# Nanobody substitutions against Metallosphaera tengchongensis ribonuclease BN

The surface this nanobody covered on ribonuclease BN from Metallosphaera tengchongensis comprised one face of a helix, the loop after it, and a neighboring patch of strands and loops. It mixed exposed hydrophobic side chains with polar and positively charged ones.

Target sequence: MLNFDNMIWNKLVVYLDLRMKGKKVSFLNLGSSLGISDKSNKLNAIVFTISENENIDLNKVIEVLSFAKTMRIEALMAIVDKYGDITYYNLEEISLHK

Starting nanobody: QVQLQESGGGLVQAGGSLRLSCAASGRTFSIFIMGWFRQAPGKEREFVAAIVWDDGFTNYADSVKGRFTISRDNAKNTVYLQMNSLKPEDTAVYYCAAKTFSSLSSGYDYWGQGTQVTVSS

Modelled complex:
């Protein structure tokens, strides 16, 4: 249950931060992710949320990147520290062909 | 495992409208994202629009934004492309595509056979 509580907290903290920055934000049915959209339900970005002390699950990152590429939108990672401060990163597609 | 069939193409004058339909059959419960693409003669296939099947979120190519609307009817396993304010540059074969939940690729897994749209000036 600790990871579930952290996931909910991370989503809420990032949701509020984005809303305060004037973004329209929705919860996506894709793990610990939020969507940034416009009034017409056009999706502009997917935001994967994670705690600073959490191990990154590469399968989840690949799912987010696959979704973003298929929808032709930006993918971001939001890292939340224990004080609720957020750092945003652009995600990049990782090639596993080697 | 998913079959896609487009319909609704045809000839229309510039400024007119058409509505394309794409009916999905087979393992439709596995559909995650549906999209529309188009290919004009001598050009590469280009993205037009996409919709997240369950959530209804969309995205559009810049060239069609404000003129085209993608939508879906989950009960009929059908996606639509409403095309308004058509221009001769919209002339192309339009393809429906589907991405399934099991796919880790960055693209679409299943494709329809296409429907011709011709916009005369």
């Amino acid at each position: 249950m600790l990871n579930f509580d952290n996931m909910i907290w991370n989503k809420l903290v990032v949701y509020l931060d984005l809303r305060m920055k004037g973004k329209k934000v929705s919860f996506l049915n894709l793990g610990s992710s939020l969507g940034i959209s416009d009034k017409s339900n056009k999706l502009n970005a997917i935001v994967f949320t994670i705690s600073e002390n959490e191990n990154i699950d590469l399968n989840k990152v690949i799912e987010v990147l696959s979704f973003a590429k298929t929808m032709r939108i930006e993918a971001l990672m939001a890292i939340v520290d224990k004080y609720g401060d957020i750092t945003y990163y652009n995600l990049e597609e990782i090639s596993l062909h080697k | 495992q998913v079959q896609l069939q487009e319909s609704g193409g045809g000839l229309v004058q510039a400024g007119g409208s058409l509505r394309l339909s794409c009916a999905a059959s087979g393992r439709t419960f596995s559909i995650f994202i549906m999209g529309w693409f188009r290919q004009a003669p001598g050009k590469e296939r280009e993205f037009v629009a996409a919709i997240v099947w369950d959530d209804g979120f969309t995205n559009y190519a810049d060239s069609v934004k404000g003129r085209f609307t993608i939508s879906r009817d989950n009960a009929k396993n059908t996606v639509y492309l409403q095309m308004n304010s058509l221009k001769p540059e919209d002339t192309a074969v339009y393809y429906c595509a589907a991405k399934t939940f099991s796919s880790l690729s960055s693209g679409y897994d299943y494709w329809g056979q296409g429907t011709q749209v011709t916009v005369s000036s």

Every structure and binding outcome here was computed, and none was measured. Numbering runs sequentially along each chain, with no antibody scheme. All substitutions were in the binder, and each mutant was compared with the parent, meaning the best design up to that point.

## F57T

Binder F57, in CDR2, lay against target S26, L28, S37, N41 and L43. Predicted binding deteriorated sharply after F57T, and no reliable complex emerged. Threonine was probably too small to cover that patch unaided.

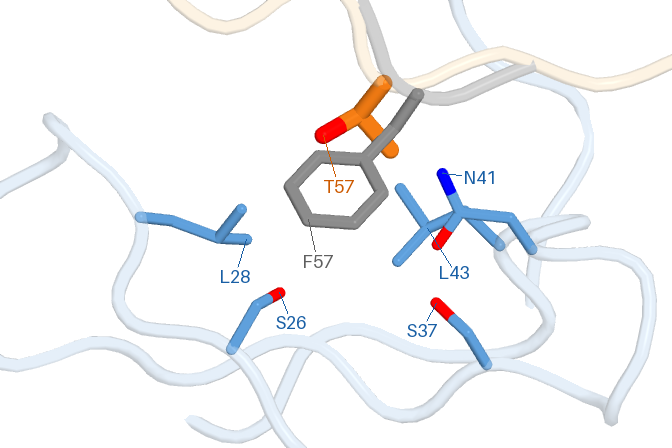
F57T beside target S26, L28, S37, N41 and L43, with the old side chain gray, the new one orange and target residues blue. The close-ups each come from a single predicted structure, whose polar contacts are dashed; the text counts only contacts that most of the models share.

## Y108F

Binder Y108, in CDR3, rested on target T70 and hydrogen-bonded to its backbone. Y108F was flagged as a possible no-op for predicted affinity, so the parent stayed. Phenylalanine kept the packing without the hydrogen bond, suggesting that the ring mattered more than the hydroxyl. Binder N59 also lost touch with target I73, and binder S106 lost its backbone bond to T70.

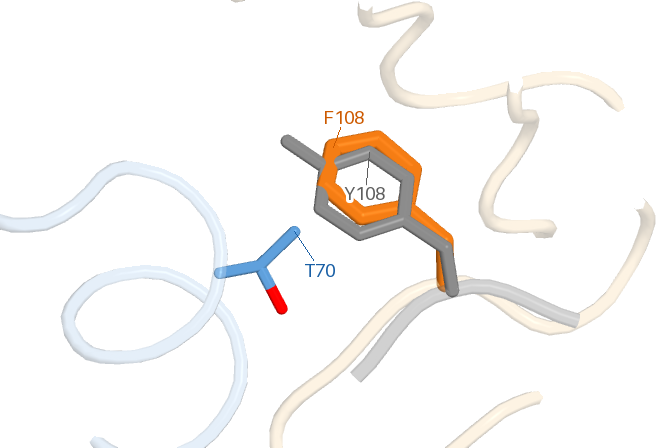
Y108F beside target T70.

## Y108W

The same tyrosine on target T70 became tryptophan, and binding dropped, per the model. The contacts kept and lost matched those of Y108F, so they did not explain the difference. The larger ring may have fitted less comfortably.

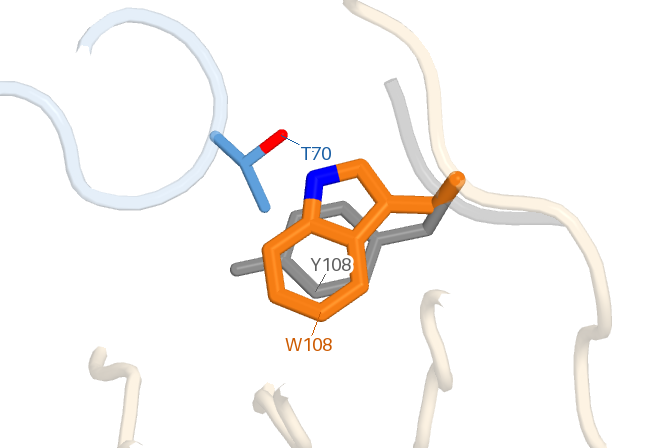
Y108W beside target T70.

## V52I

Binder V52, in CDR2, sat against target F67 and M71. Modelled binding deteriorated after V52I. Isoleucine reached both partners, while binder N59 lost target I73. The extra carbon may have crowded an already filled spot.

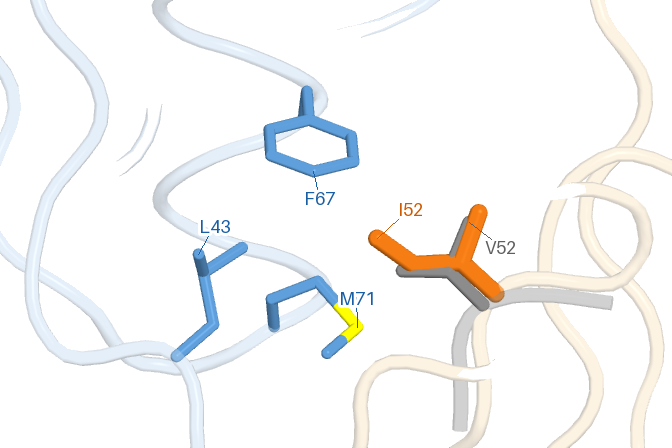
V52I with target L43, F67 and M71.

## I33T and G107L

Binder I33, in CDR1, contacted target F67, T70 and M71, while G107 in CDR3 only grazed T70. The prediction flagged a possible large affinity loss, with no dependable pose. A polar group on the hydrophobic helix face or added bulk at the glycine could each have been responsible.

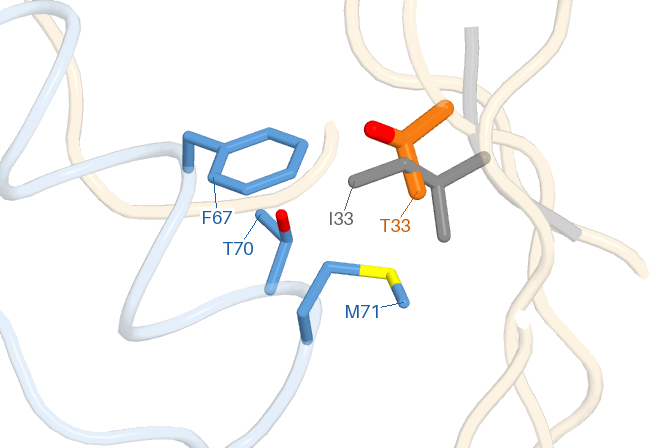
I33T with target F67, T70 and M71.

## F32R, N59K and Y108K

Binder F32, in CDR1, packed against target L30 and F67. Binder N59, in CDR2, touched target I73 and hydrogen-bonded to K42 and the backbone of M71 and R72, while Y108 held target T70. With all three replaced, predicted binding dropped.

The nanobody docked differently: R32 met target L16, K59 met target I8, L12 and F27, and K108 had no stable partner. Three new positive charges probably suited the original site poorly, given target K42, K69 and R72.

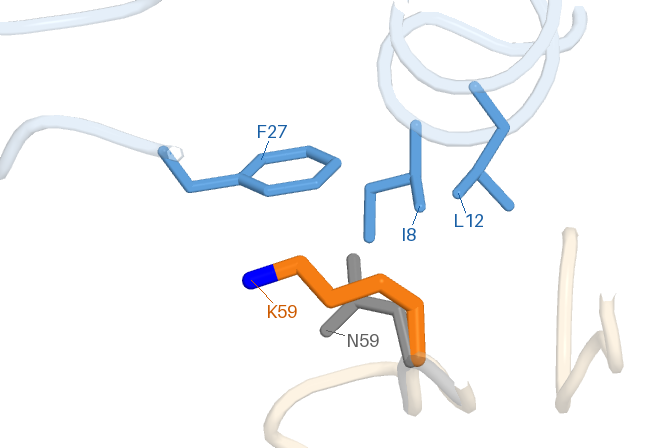
N59K with target I8, L12 and F27, the parent superimposed on the mutant.

## T58W

Binder T58, in CDR2, formed backbone-to-backbone hydrogen bonds with target N41 and L43. Predicted binding remained comparable after T58W, which was not kept. Those bonds survived, and tryptophan added packing on target S40, N41 and K42 plus a bond to the S40 backbone. Binder K99 gained packing on target S66, while binder N59 lost target I73. The main chain apparently did the important work here.

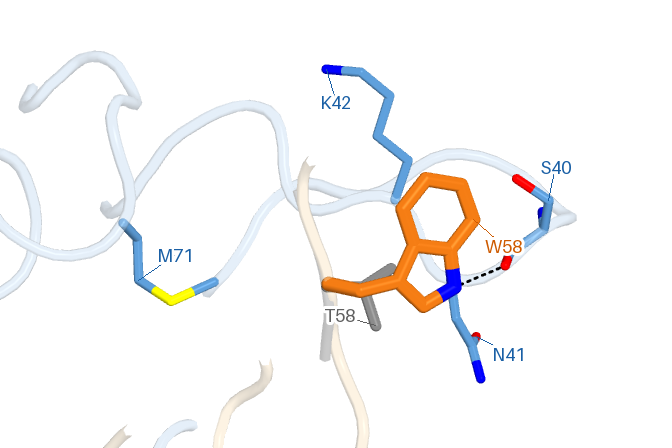
T58W with target S40, N41, K42 and M71.

## F57V and L104T

Binder F57 covered the patch around target L28 and L43, while L104 in CDR3 brushed target S66. The flag was a possible steep loss of predicted affinity, and the mutant found no convincing pose. This echoed F57T and suggested that lost ring packing was again the cause, though L104T may have contributed.

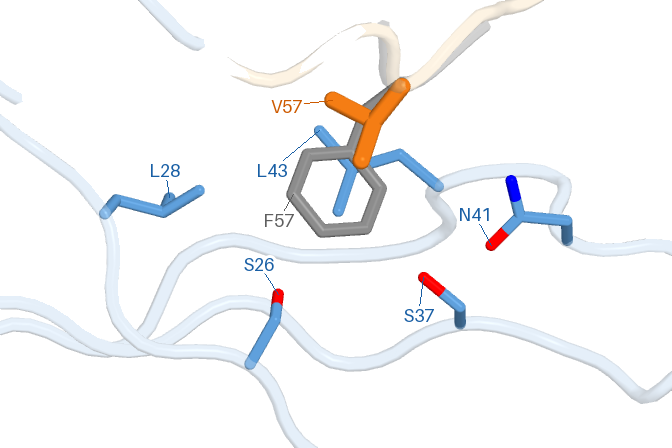
F57V with target S26, L28, S37, N41 and L43.

## S102R and S106D

In CDR3, binder S102 had no lasting target contact, while S106 leaned on target K69 and bonded through its backbone to T70. With both substitutions, binding rose, per the model, and this mutant became the parent.

D106 kept the packing on target K69 and formed a salt bridge with it, although it lost the T70 bond and sat near the like-charged target E93. R102 still had no stable partner. The charge pair was the likelier explanation, but neither substitution was tested alone.

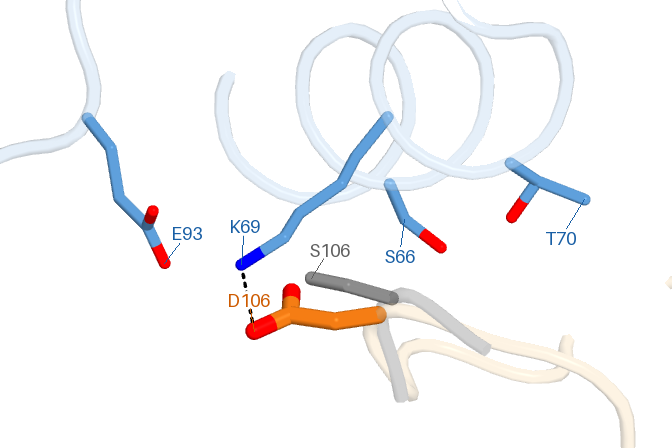
S106D with target S66, K69, T70 and E93.

## Y108L

Binder Y108 still packed against target T70 and bonded to its backbone. Computed binding deteriorated severely after Y108L, leaving no trustworthy pose. Since phenylalanine had been tolerated, the position seemed to need a flat ring of that size, beyond simple hydrophobicity.

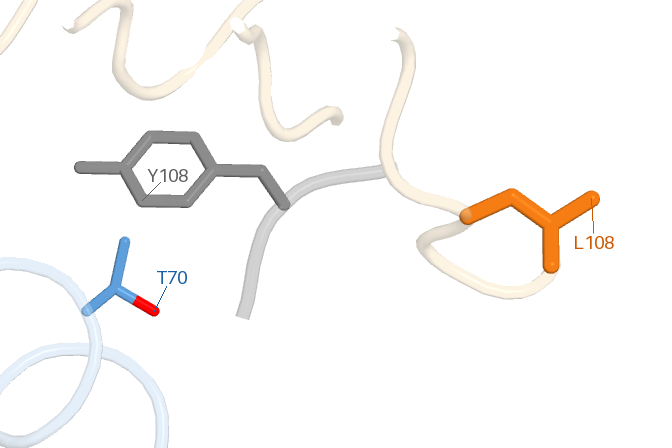
Y108L beside target T70, the mutant superimposed on the parent's pose.

## S103V and Y108R

Binder S103, in CDR3, made only glancing contact with target S66, and Y108 rested on T70. This pair was flagged for a possible large drop in predicted affinity, with no credible docking. Losing the ring fitted the leucine result, although the valine could have shared the blame.

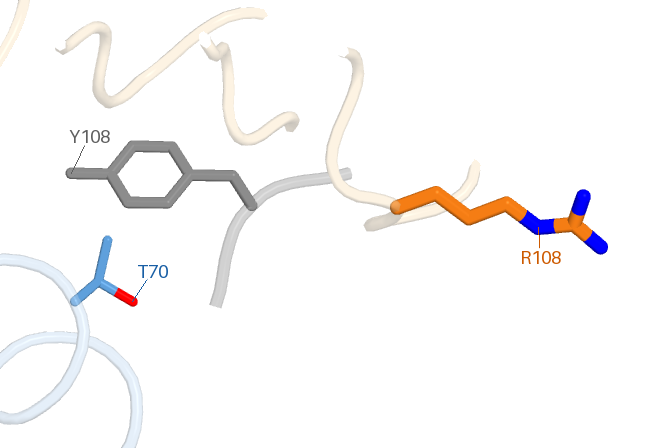
Y108R beside target T70, the mutant superimposed on the parent's pose.

## F32L

Binder F32 lay against target L30 and F67. Modelled binding rose with F32L, which joined the parent. Leucine kept F67 and gave up L30, while binder D54 gained a hydrogen bond to target N29. The smaller hydrophobic side chain may have let CDR2 settle closer.

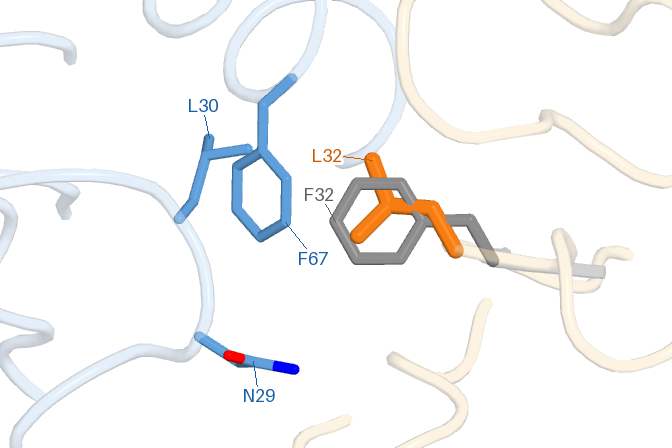
F32L with target N29, L30 and F67.

## D54E and Y108F

Binder D54, in CDR2, now hydrogen-bonded to target N29, and Y108 retained its packing and bond at T70. Predicted binding remained comparable, so neither substitution was adopted here. E54 only skimmed N29, and F108 kept just the packing. Both hydrogen bonds therefore looked dispensable.

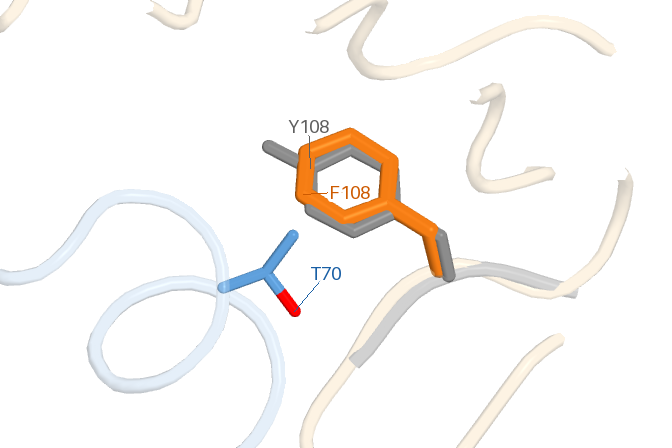
Y108F beside target T70.

## D54Y and S103M

Binder D54 bonded to target N29, and the S103 backbone now bonded to target S66. The prediction flagged a possible affinity loss. Y54 scarcely reached N29, and M103 lost the S66 bond and packed on the target's N59. Binder D106 regained its salt bridge to target K69, which had lapsed in the parent. Added bulk at either position may have outweighed that gain.

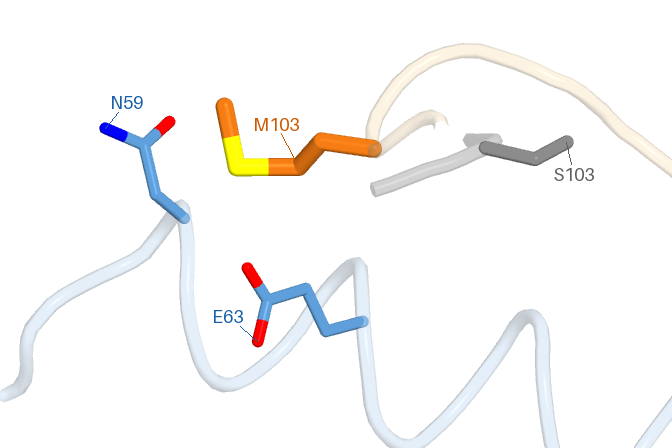
S103M with target N59 and E63.

## D55Y, F57V and D106S

Binder D55, in CDR2, grazed target F27, L28 and N29, and F57 covered its usual patch. Binder D106 packed on target K69 with a backbone bond to T70. Binding dropped, per the model, with the three substitutions.

Y55 packed on F27, L28 and N29, but V57 reached only target L43. S106 kept the aspartate's contacts, and binder K99 lost its packing on target S66. The tyrosine may have partly offset the missing phenylalanine, but the lost negative charges complicated that reading.

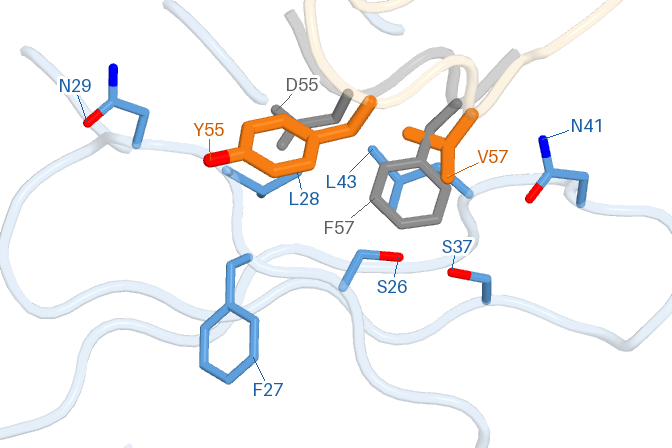
F57V and D55Y with target S26, F27, L28, N29, S37, N41 and L43.

## D55P and G107V

Binder D55 lightly touched target F27, L28 and N29, as G107 did T70. Predicted binding deteriorated. P55 only brushed L28, V107 had no stable contact, and the bonds from binder D54 to target N29 and binder S103 to target S66 disappeared. Both substitutions restrict the backbone and may have distorted their loops.

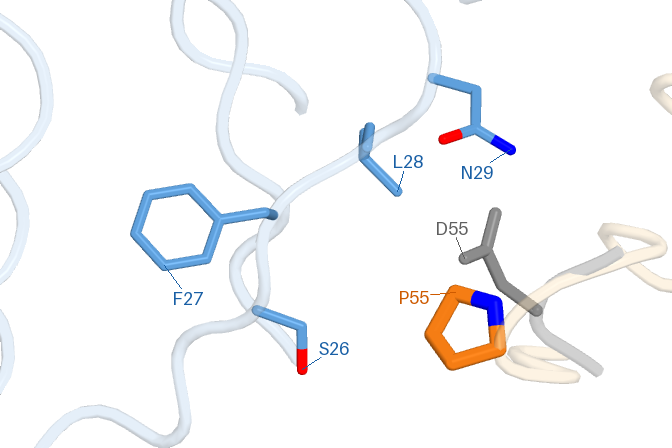
D55P with target S26, F27, L28 and N29.

## T58W and L104T

Binder T58 paired with the backbone of target N41 and L43, and L104 now packed on target I62 and E63. The flag was a possible no-op for computed affinity, and the parent stayed.

W58 repeated its earlier contacts, while T104 kept only I62. Binder N59 gained a bond to target K42 and binder F101 met target N29, but binder G56 lost its backbone bond to target N41. Gains and losses may have balanced.

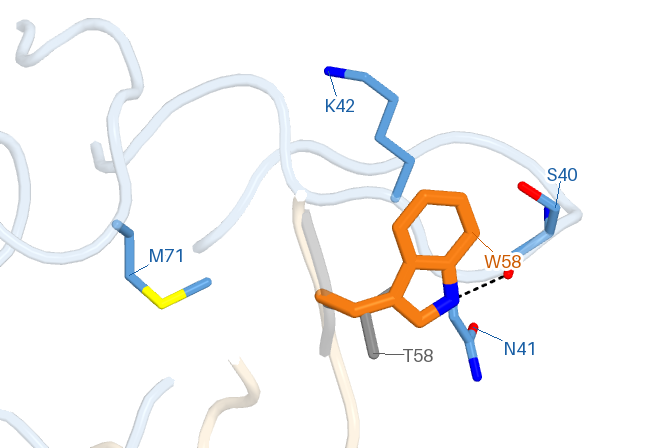
T58W with target S40, N41, K42 and M71.

## D55E, F57T and Y108F

Binder D55 skimmed target F27, L28 and N29, F57 spanned S26, L28, S37, N41 and L43, and Y108 held T70. Predicted binding rose, and all three substitutions were kept.

E55 hydrogen-bonded to target S26 and packed on S26 and L28, while T57 retained N41 and L43. Binder T58 added a bond to the N41 backbone, and F108 stayed on T70. F57T alone had been very costly in the starting design, so the longer glutamate plausibly took over part of the ring's patch. The parent had also changed since then, and no single substitution could take the credit.

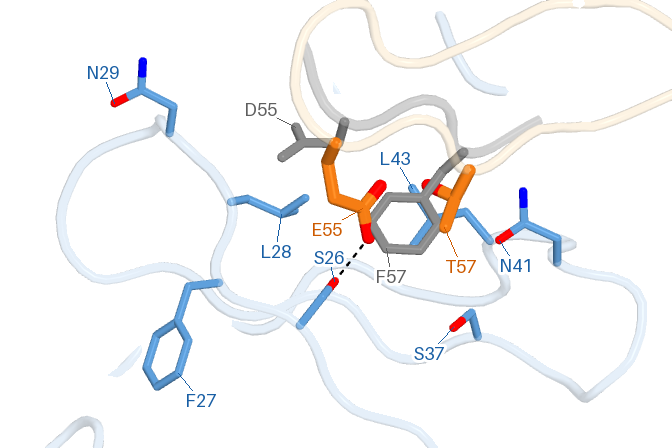
F57T and D55E with target S26, F27, L28, N29, S37, N41 and L43.

## What the predictions favored

That last mutant was the best overall, carrying F32L, D55E, F57T, S102R, S106D and Y108F. Its interface was confidently modelled, and its predicted binding was far better than the starting design's.

Final nanobody: QVQLQESGGGLVQAGGSLRLSCAASGRTFSILIMGWFRQAPGKEREFVAAIVWDEGTTNYADSVKGRFTISRDNAKNTVYLQMNSLKPEDTAVYYCAAKTFRSLSDGFDYWGQGTQVTVSS

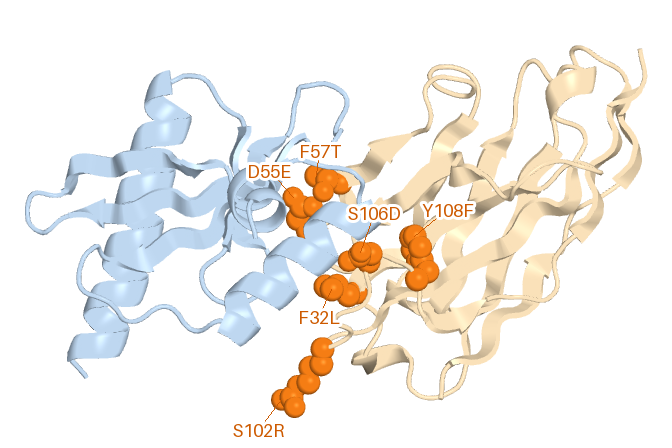
The final complex, with the target pale blue, the binder pale orange and side chains that differ from the start as orange spheres.

On the target helix, the predictions favored compact hydrophobic side chains: binder L32, I33, A50 and V52 against F67 and M71. Target T70 suited phenylalanine or tyrosine at binder 108, and target K69 appeared to suit aspartate at 106. Binder K99 and the backbone of S103 and S105 supplied hydrogen bonds to target S66.

Beside the helix, the favored designs kept binder 58 paired with the backbone of target N41 and L43, and binder N59 bonded to the backbone of M71 and R72. Target S26 and L28 were best covered, either by binder F57 or by E55 alongside T57.

The predictions disfavored shrinking binder 57 without compensation, enlarging V52, and putting tryptophan or a nonaromatic residue at 108. On the weaker evidence of combined substitutions, they also argued against replacing G107, adding bulk at 103, and introducing several positive charges at the interface.